# Engineering a nanobody against a DUF86 domain-containing protein

The target is a DUF86 domain-containing protein from Meiothermus.

Target sequence: MRHPTPPNPHLQKRVYLEQMQEAARRVLRYTAGMKLADFAADLRTQDAVRHNLHRLGTMAAAMHPSLREELPELDWRSILDLPDLVSHLHFGIQDEILWDLIRRTLPYWLVVLEEALEQSV

Starting nanobody, numbered sequentially rather than by an antibody scheme: QVQLVESGGGLVQPGGSLRLSCAASGFTLRRYDMIWVRQAPGKGPEWIAYIILSYSFLRDDSTKGRFTISRDNAKNTLYLQMTSLKPEDTALYYCARINRSTGTIDYRGPGTQVTVSS

Backbone model:
């Protein structure tokens, strides 16, 4: 009788990266075509953005650190801080901080994630 | 006892550079959100740079690309690197610590003067 094979660690890595990619894509899709003023006035979209940024960070945290080290191009420290970042009070400028992240940082992380998933077996 | 002490200000010509330091004591800098504020003569305070956990943010478009906020956790010191300085950057610069529970400043330093003049 044959023993089951152990789970494939590359498959686990792929699952987490795919969930991170999906969360990032949702944030960019929800804010497409907006200006900062539109985002600042749209509490529903802000809530959806916070949820998906939180999810991005929690999926990264669930991945074993050695698997994160295989993709050093990604800013893991900043990603792992996302759940805390979106939960903090920021003097009424949290929309500006989230907007800067969406416009300047998240697209770069998405490119790195997409490239990693294209090269993954 | 919590203290913040800024240094590195001074008189500099337009186009010049300065690195401001904010030495923290009585608390571990990496565990708190920190900001740089500037106040020009006759104007209200302007909140210009934040470091929140691992994320840094320059608020004003005119300082993006010229200023960089950073932190050295081993030295318990916050920095503001300023380049391409302009006369409108003339101000008192101070660092401040944010109370994470209230979202307000709970401690600030006395500040360091930056004067940009030919």
């Amino acid at each position: 009788m044959r023993h089951p094979t152990p789970p494939n660690p590359h498959l686990q890595k792929r699952v987490y990266l795919e969930q991170m990619q999906e969360a990032a894509r949702r944030v960019l899709r929800y804010t497409a075509g907006m200006k900062l003023a539109d985002f600042a006035a749209d509490l529903r979209t802000q809530d959806a953005v916070r949820h998906n940024l939180h999810r991005l960070g929690t999926m990264a945290a669930a991945m074993h650190p050695s698997l994160r080290e295989e993709l050093p191009e990604l800013d893991w420290r900043s990603i792992l801080d996302l759940p805390d970042l979106v939960s903090h009070l920021h003097f009424g400028i949290q929309d500006e901080i989230l907007w800067d992240l969406i416009r300047r940082t998240l697209p770069y992380w998405l490119v790195v994630l997409e490239e990693a998933l294209e090269q993954s077996v | 006892q919590v203290q913040l002490v800024e240094s590195g200000g001074g008189l500099v010509q337009p186009g010049g550079s300065l690195r401001l330091s904010c030495a923290a004591s009585g608390f571990t800098l990496r565990r708190y959100d920190m900001i740089w504020v500037r106040q020009a003569p006759g104007k209200g305070p302007e909140w210009i740079a934040y470091i929140i956990l691992s994320y840094s943010f320059l608020r004003d478009d005119s300082t993006k690309g010229r200023f960089t906020i950073s932190r050295d956790n081993a030295k318990n010191t916050l920095y503001l690197q300023m380049t391409s300085l302009k006369p409108e950057d003339t101000a008192l610069y101070y660092c401040a610590r944010i109370n994470r529970s209230t979202g307000t400043i709970d401690y600030r330093g006395p500040g360091t003067q930056v004067t940009v003049s030919s």

All structures and binding effects described here are predicted by computation, and none has been measured.

## 1. G to V at position 103

The first candidate swaps G103, in the binder's CDR3, for valine. The glycine only grazes target L89 and F91. The prediction: essentially no change in binding, so the starting design remains the running best. The variant cannot be placed reliably on the target, leaving valine's contacts unknown.

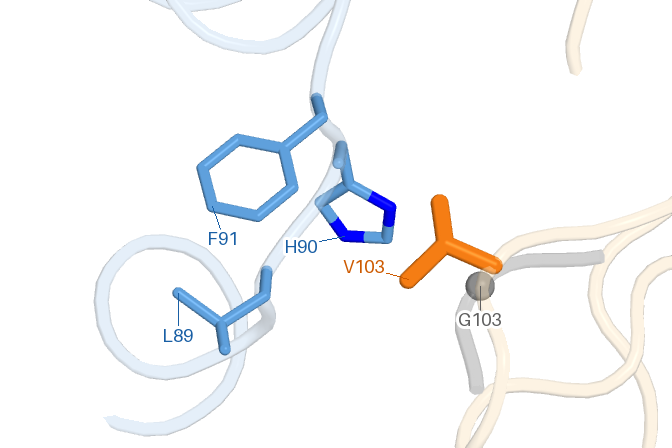
G to V at position 103 near target L89, H90 and F91, with the old side chain gray, the new one orange and target residues blue. These views use one predicted model apiece and draw its polar contacts as dashes; the description keeps to bonds found in a majority of the models.

## 2. S to D at position 54

Binder S54, in CDR2, rests against target R77 and hydrogen-bonds to target D81 through both backbone and side chain. The aspartate variant is predicted to show weaker binding than the running best, and is dropped. No dependable structure emerges, but a carboxylate here would probably repel D81, and it cannot donate a hydrogen bond as serine's hydroxyl does.

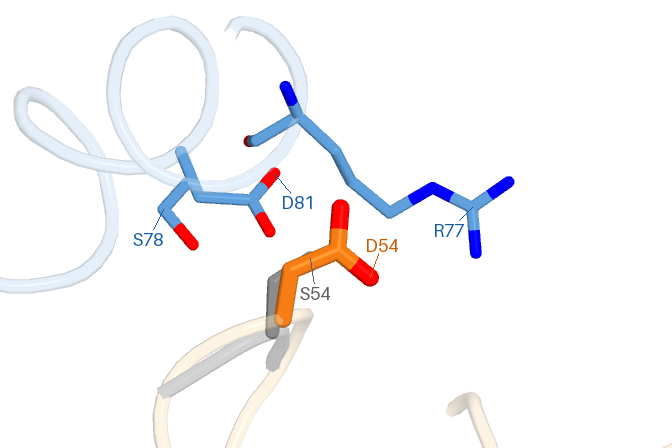
S to D at position 54, laid onto the earlier design's pose, with target R77, S78 and D81.

## 3. S to R at position 54

The same serine, beside target R77 and bonded to D81, becomes arginine. In terms of predicted binding, this swap is a step backward, and serine stays. The complex is again uncertain. Although a positive charge could complement D81, arginine may be too long for the space, and it would lie near the like-charged R77.

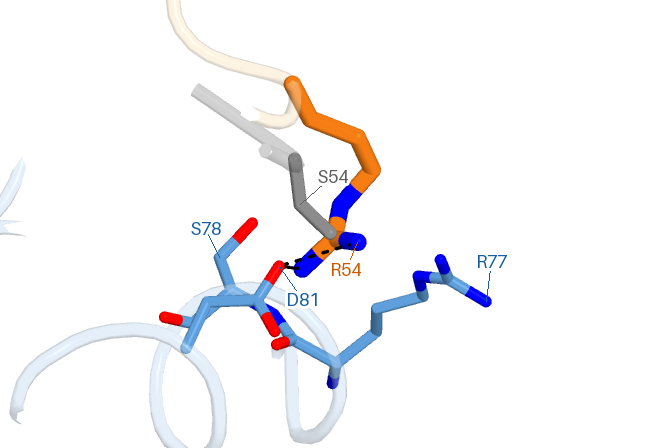
S to R at position 54, with target R77, S78 and D81.

## 4. I to V at position 98

Binder I98, in CDR3, lies against target F91, and valine shortens it by one carbon. The prediction: a better binder, which becomes the running best. V98 makes no lasting target contact, but binder I35 now meets F91. Trimming one side chain may let the target's ring settle against another.

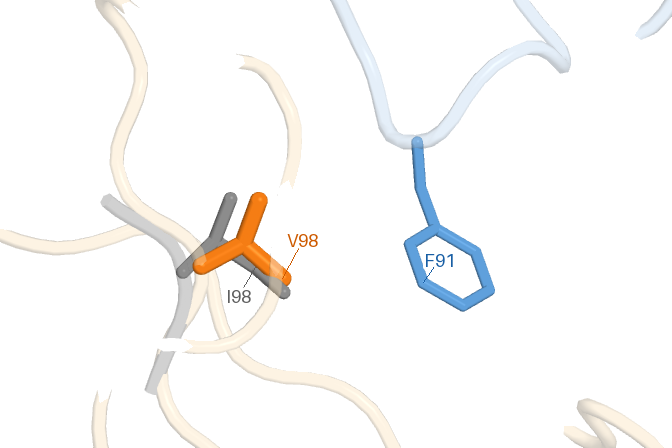
I to V at position 98, with target F91.

## 5. I to L at position 52

Binder I52, in CDR2, touches target L85 and H90. The leucine variant is expected to bind on par with the running best, and is not kept. Leucine holds L85 but loses H90, and the binder shifts. Binder Y50 reaches L85, while binder D33 and Y55 gain hydrogen bonds to target H88 and the I97 backbone, respectively. Binder I35 leaves target F91. The gains and losses appear to cancel.

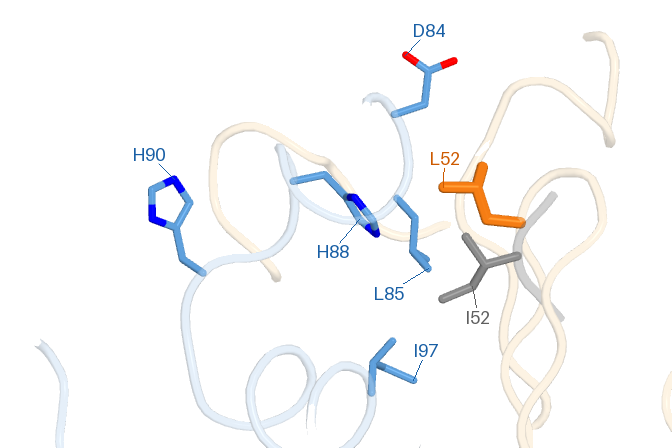
I to L at position 52, with target L85, H88, H90 and I97.

## 6. D to W at position 33

Binder D33, in CDR1, only brushes target H90. In terms of modelled binding, tryptophan here is a step backward, so aspartate remains. The indole reaches target H88 and L89, and binder R59 leans on target E96. However, binder I35 loses target F91 and binder I52 loses H90, suggesting that the large ring displaces more useful packing than it supplies.

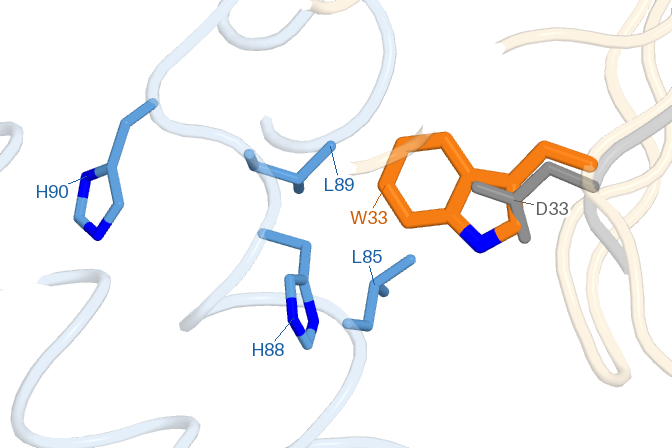
D to W at position 33, with target L85, H88, L89 and H90.

## 7. Y to F at position 50

Binder Y50, in CDR2, sits among target H90, F91, I93 and I97. Phenylalanine removes only its hydroxyl. The prediction: a better binder, and F50 joins V98 in the running best. The ring keeps the same partners, and binder F57 gains contact with target L85. This largely hydrophobic patch probably favors a plain ring because burying a hydroxyl without a hydrogen-bond partner is costly.

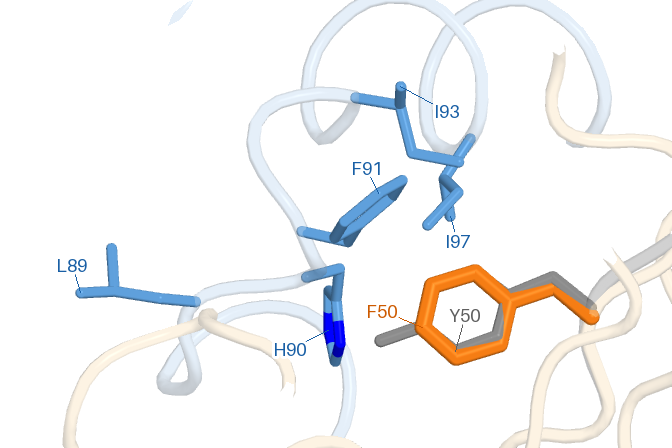
Y to F at position 50, with target H90, F91, I93 and I97.

## 8. T to F at position 102

Binder T102, in CDR3, makes only glancing contact with target L89. The phenylalanine variant is predicted to bind more weakly than the running best, and is set aside. Its ring merely skims target H90, and the binder moves. Binder S54 and F57 pick up target S78 and E96, respectively, but binder I35 loses F91, F50 loses H90, and W47 loses its hydrogen bond to E96. The added bulk seems to disturb the fit.

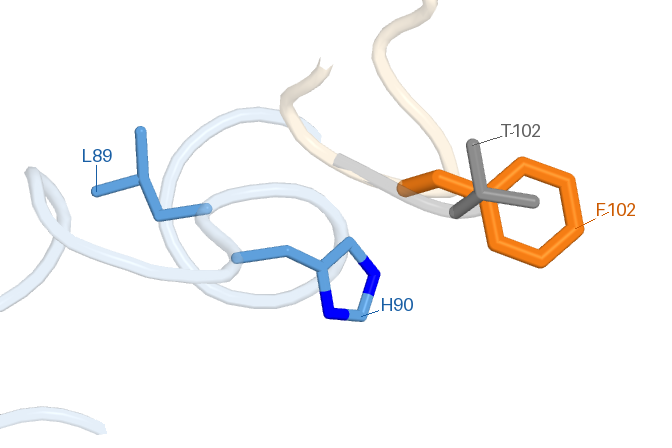
T to F at position 102, with target L89 and H90.

## 9. R to L at position 100

Binder R100, in CDR3, lies against target H88 and shares a backbone hydrogen bond with target L89. In terms of predicted binding, leucine is a large step backward, and arginine stays. Leucine preserves these interactions, and binder D33 even gains a hydrogen bond to target H90, so the contacts do not explain the loss.

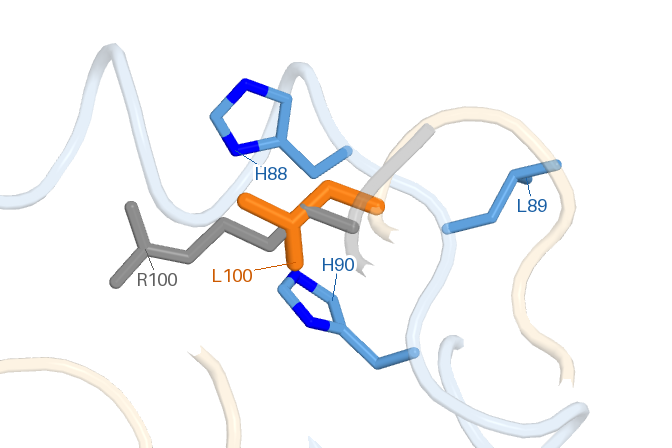
R to L at position 100, with target H88, L89 and H90.

## 10. I to Y at position 105

Binder I105, in CDR3, touches target F91 and here becomes tyrosine. The prediction: no appreciable change in binding, so the running best stands. Tyrosine finds no consistent partner, binder I35 and F50 lose F91, and F50 also loses target I97. It is unclear why these losses cost so little.

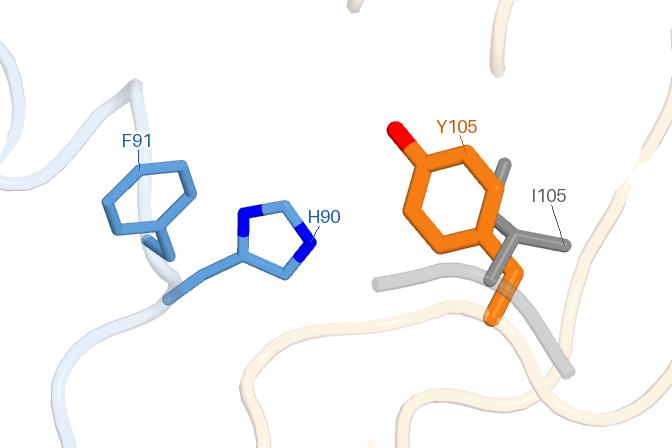
I to Y at position 105, with target H90 and F91.

## 11. R to M at position 100

Methionine now replaces binder R100, the partner of target H88 and L89. This variant is expected to show far weaker binding than the running best, and is discarded. Methionine scarcely reaches H88, the backbone bond to L89 disappears, and binder L53 and F57 leave target L85. Since both branched and unbranched hydrophobic replacements fare badly, arginine's charged, polar tip may matter.

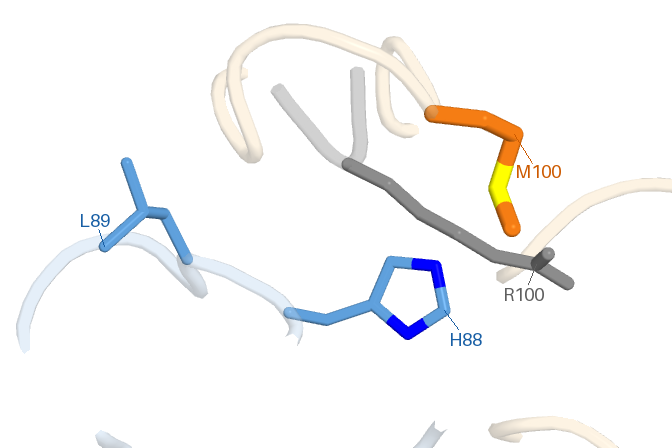
R to M at position 100, with target H88 and L89.

## 12. S to R at position 54

This swap recurs, now alongside V98 and F50. Binder S54 still touches target R77 and hydrogen-bonds to D81. In terms of computed binding, arginine is a large step backward and is rejected. There is no trustworthy pose, but poor results with either charge suggest that the site needs serine's small size and hydroxyl.

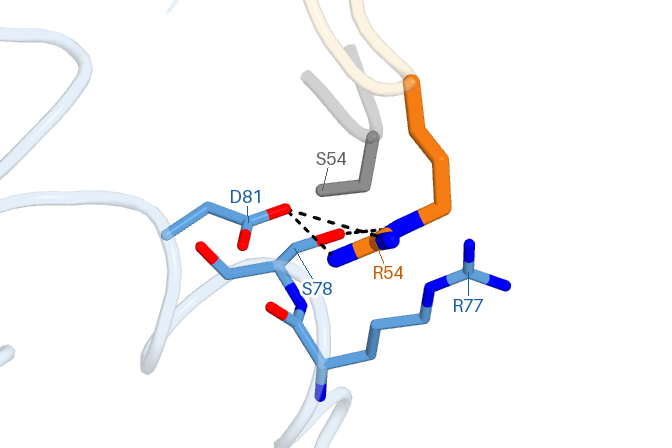
S to R at position 54, beside target R77, S78 and D81.

## 13. G to Q at position 103

In the running best, binder G103 now forms a backbone-to-backbone hydrogen bond with target F91. The prediction for glutamine: a worse binder, not carried forward. Q103 only brushes target H88, H90 and F91, and the bond is gone. Binder F50 loses H90 and F91, and binder W47 its bond to target E96, though binder S54 and F57 gain contacts. A side chain probably obstructs the close approach of the backbones.

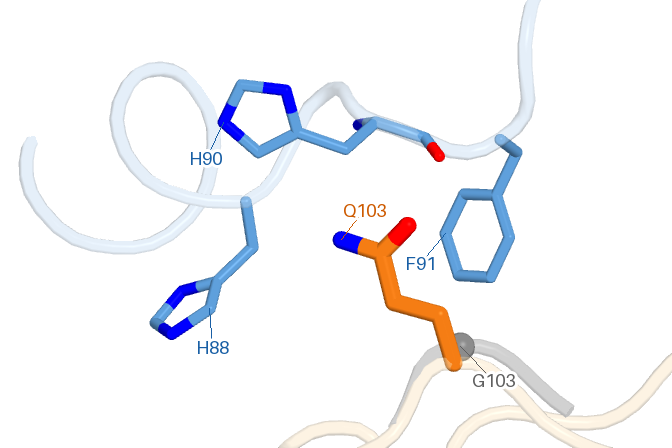
G to Q at position 103, with the old binder laid onto the new pose near target H88, H90 and F91.

## 14. I to L at position 105

Binder I105, against target F91, becomes its isomer leucine. The variant is predicted to show binding on par with the running best, which keeps isoleucine. Leucine also contacts F91 and no other contacts change, so the branching pattern seems unimportant here.

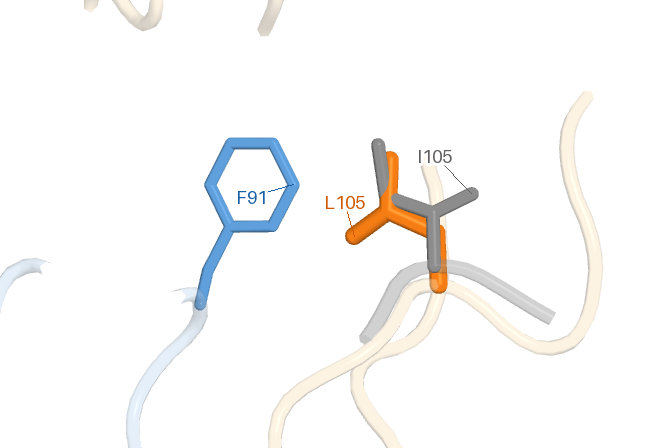
I to L at position 105, with target F91.

## 15. G to R at position 103

Arginine replaces binder G103, whose backbone bonds to that of target F91. In terms of predicted binding, this is a step backward, so glycine stays. R103 rests on target L89, binder F57 meets target E96, and binder K64 forms a salt bridge with target D100. Yet the backbone bond disappears, binder W47 loses target I93 and its bond to E96, and binder F50 loses target H90. Valine may have been tolerated earlier because the starting design had no such backbone bond to lose.

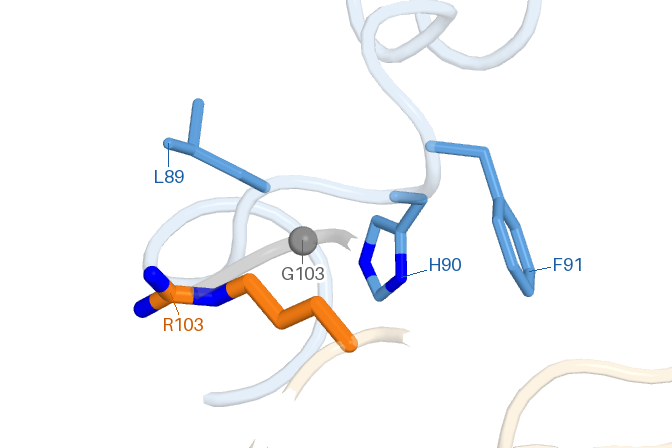
G to R at position 103, with target L89, H90 and F91.

## 16. Y to M at position 55

Binder Y55, in CDR2, touches target S78 and L85 and hydrogen-bonds to the S78 backbone. The prediction for methionine: a better binder, and the new running best. M55 keeps the packing without the hydrogen bond. Binder W47 gains target I97, the binder L58 backbone bonds to target D100, and binder D60 no longer sits near the like-charged D100. A flexible hydrophobic chain plausibly lets CDR2 seat better against the target's helices.

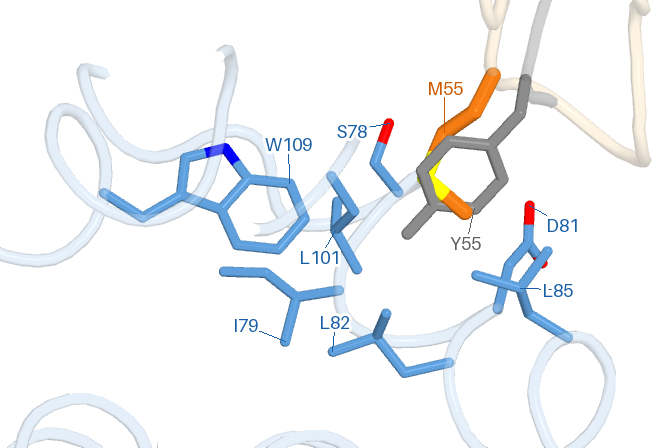
Y to M at position 55, with target S78, L82, L85, L101 and W109.

## 17. M to N at position 55

Binder M55, resting against target S78 and L85, becomes asparagine. The variant is expected to bind far more weakly than the running best, so methionine is retained. Its placement is too uncertain to assign contacts. A short, polar amide probably cannot supply the hydrophobic surface that both methionine and tyrosine offer.

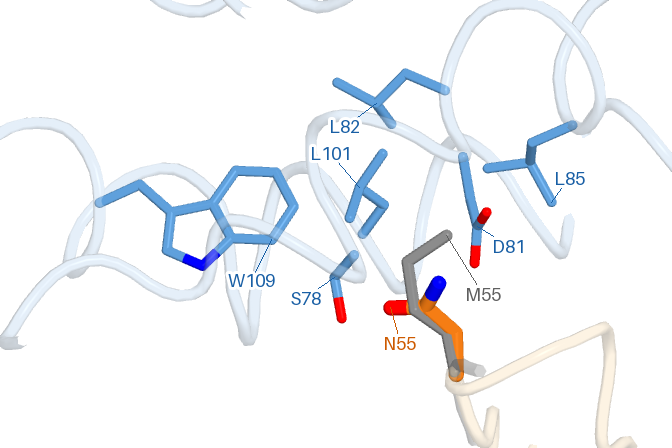
M to N at position 55, laid onto the earlier design's pose, with target S78, L82, L85, L101 and W109.

## The final design

The best design overall is candidate 16, which combines I to V at position 98, Y to F at position 50 and Y to M at position 55. It is predicted to bind far better than the starting design, and its interface is modelled with confidence.

Final sequence: QVQLVESGGGLVQPGGSLRLSCAASGFTLRRYDMIWVRQAPGKGPEWIAFIILSMSFLRDDSTKGRFTISRDNAKNTLYLQMTSLKPEDTALYYCARVNRSTGTIDYRGPGTQVTVSS

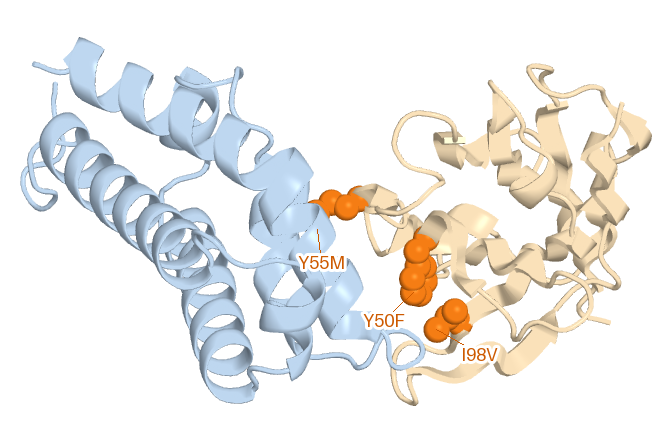
The final complex, with the target pale blue, the binder pale orange and side chains that differ from the start as orange spheres.

## What this target wants from a binder

The predictions favor a hydrophobic center built mainly from CDR2. Binder F50 presents a plain aromatic ring to target H90, F91, I93 and I97, while binder I52, L53, M55 and F57 gather around target L85. Binder I35 and I105 cover target F91, apparently helped by a small V98, and framework W47 covers target I93 and I97.

Polar contacts complete the interface. Binder S54 bonds to target D81, binder W47 and R59 engage target E96, and the binder backbone at S56 and L58 bonds to target R104 and D100. Against the target loop from H88 to F91, the predictions favor arginine at binder position 100 and glycine at 103.

They disfavor charge at binder position 54, a short polar residue at 55, hydrophobic replacements at 100, large rings at 33 or 102, and long side chains at 103. Modest swaps that refine existing hydrophobic packing are predicted to do more for binding than bulk added at lightly engaged positions.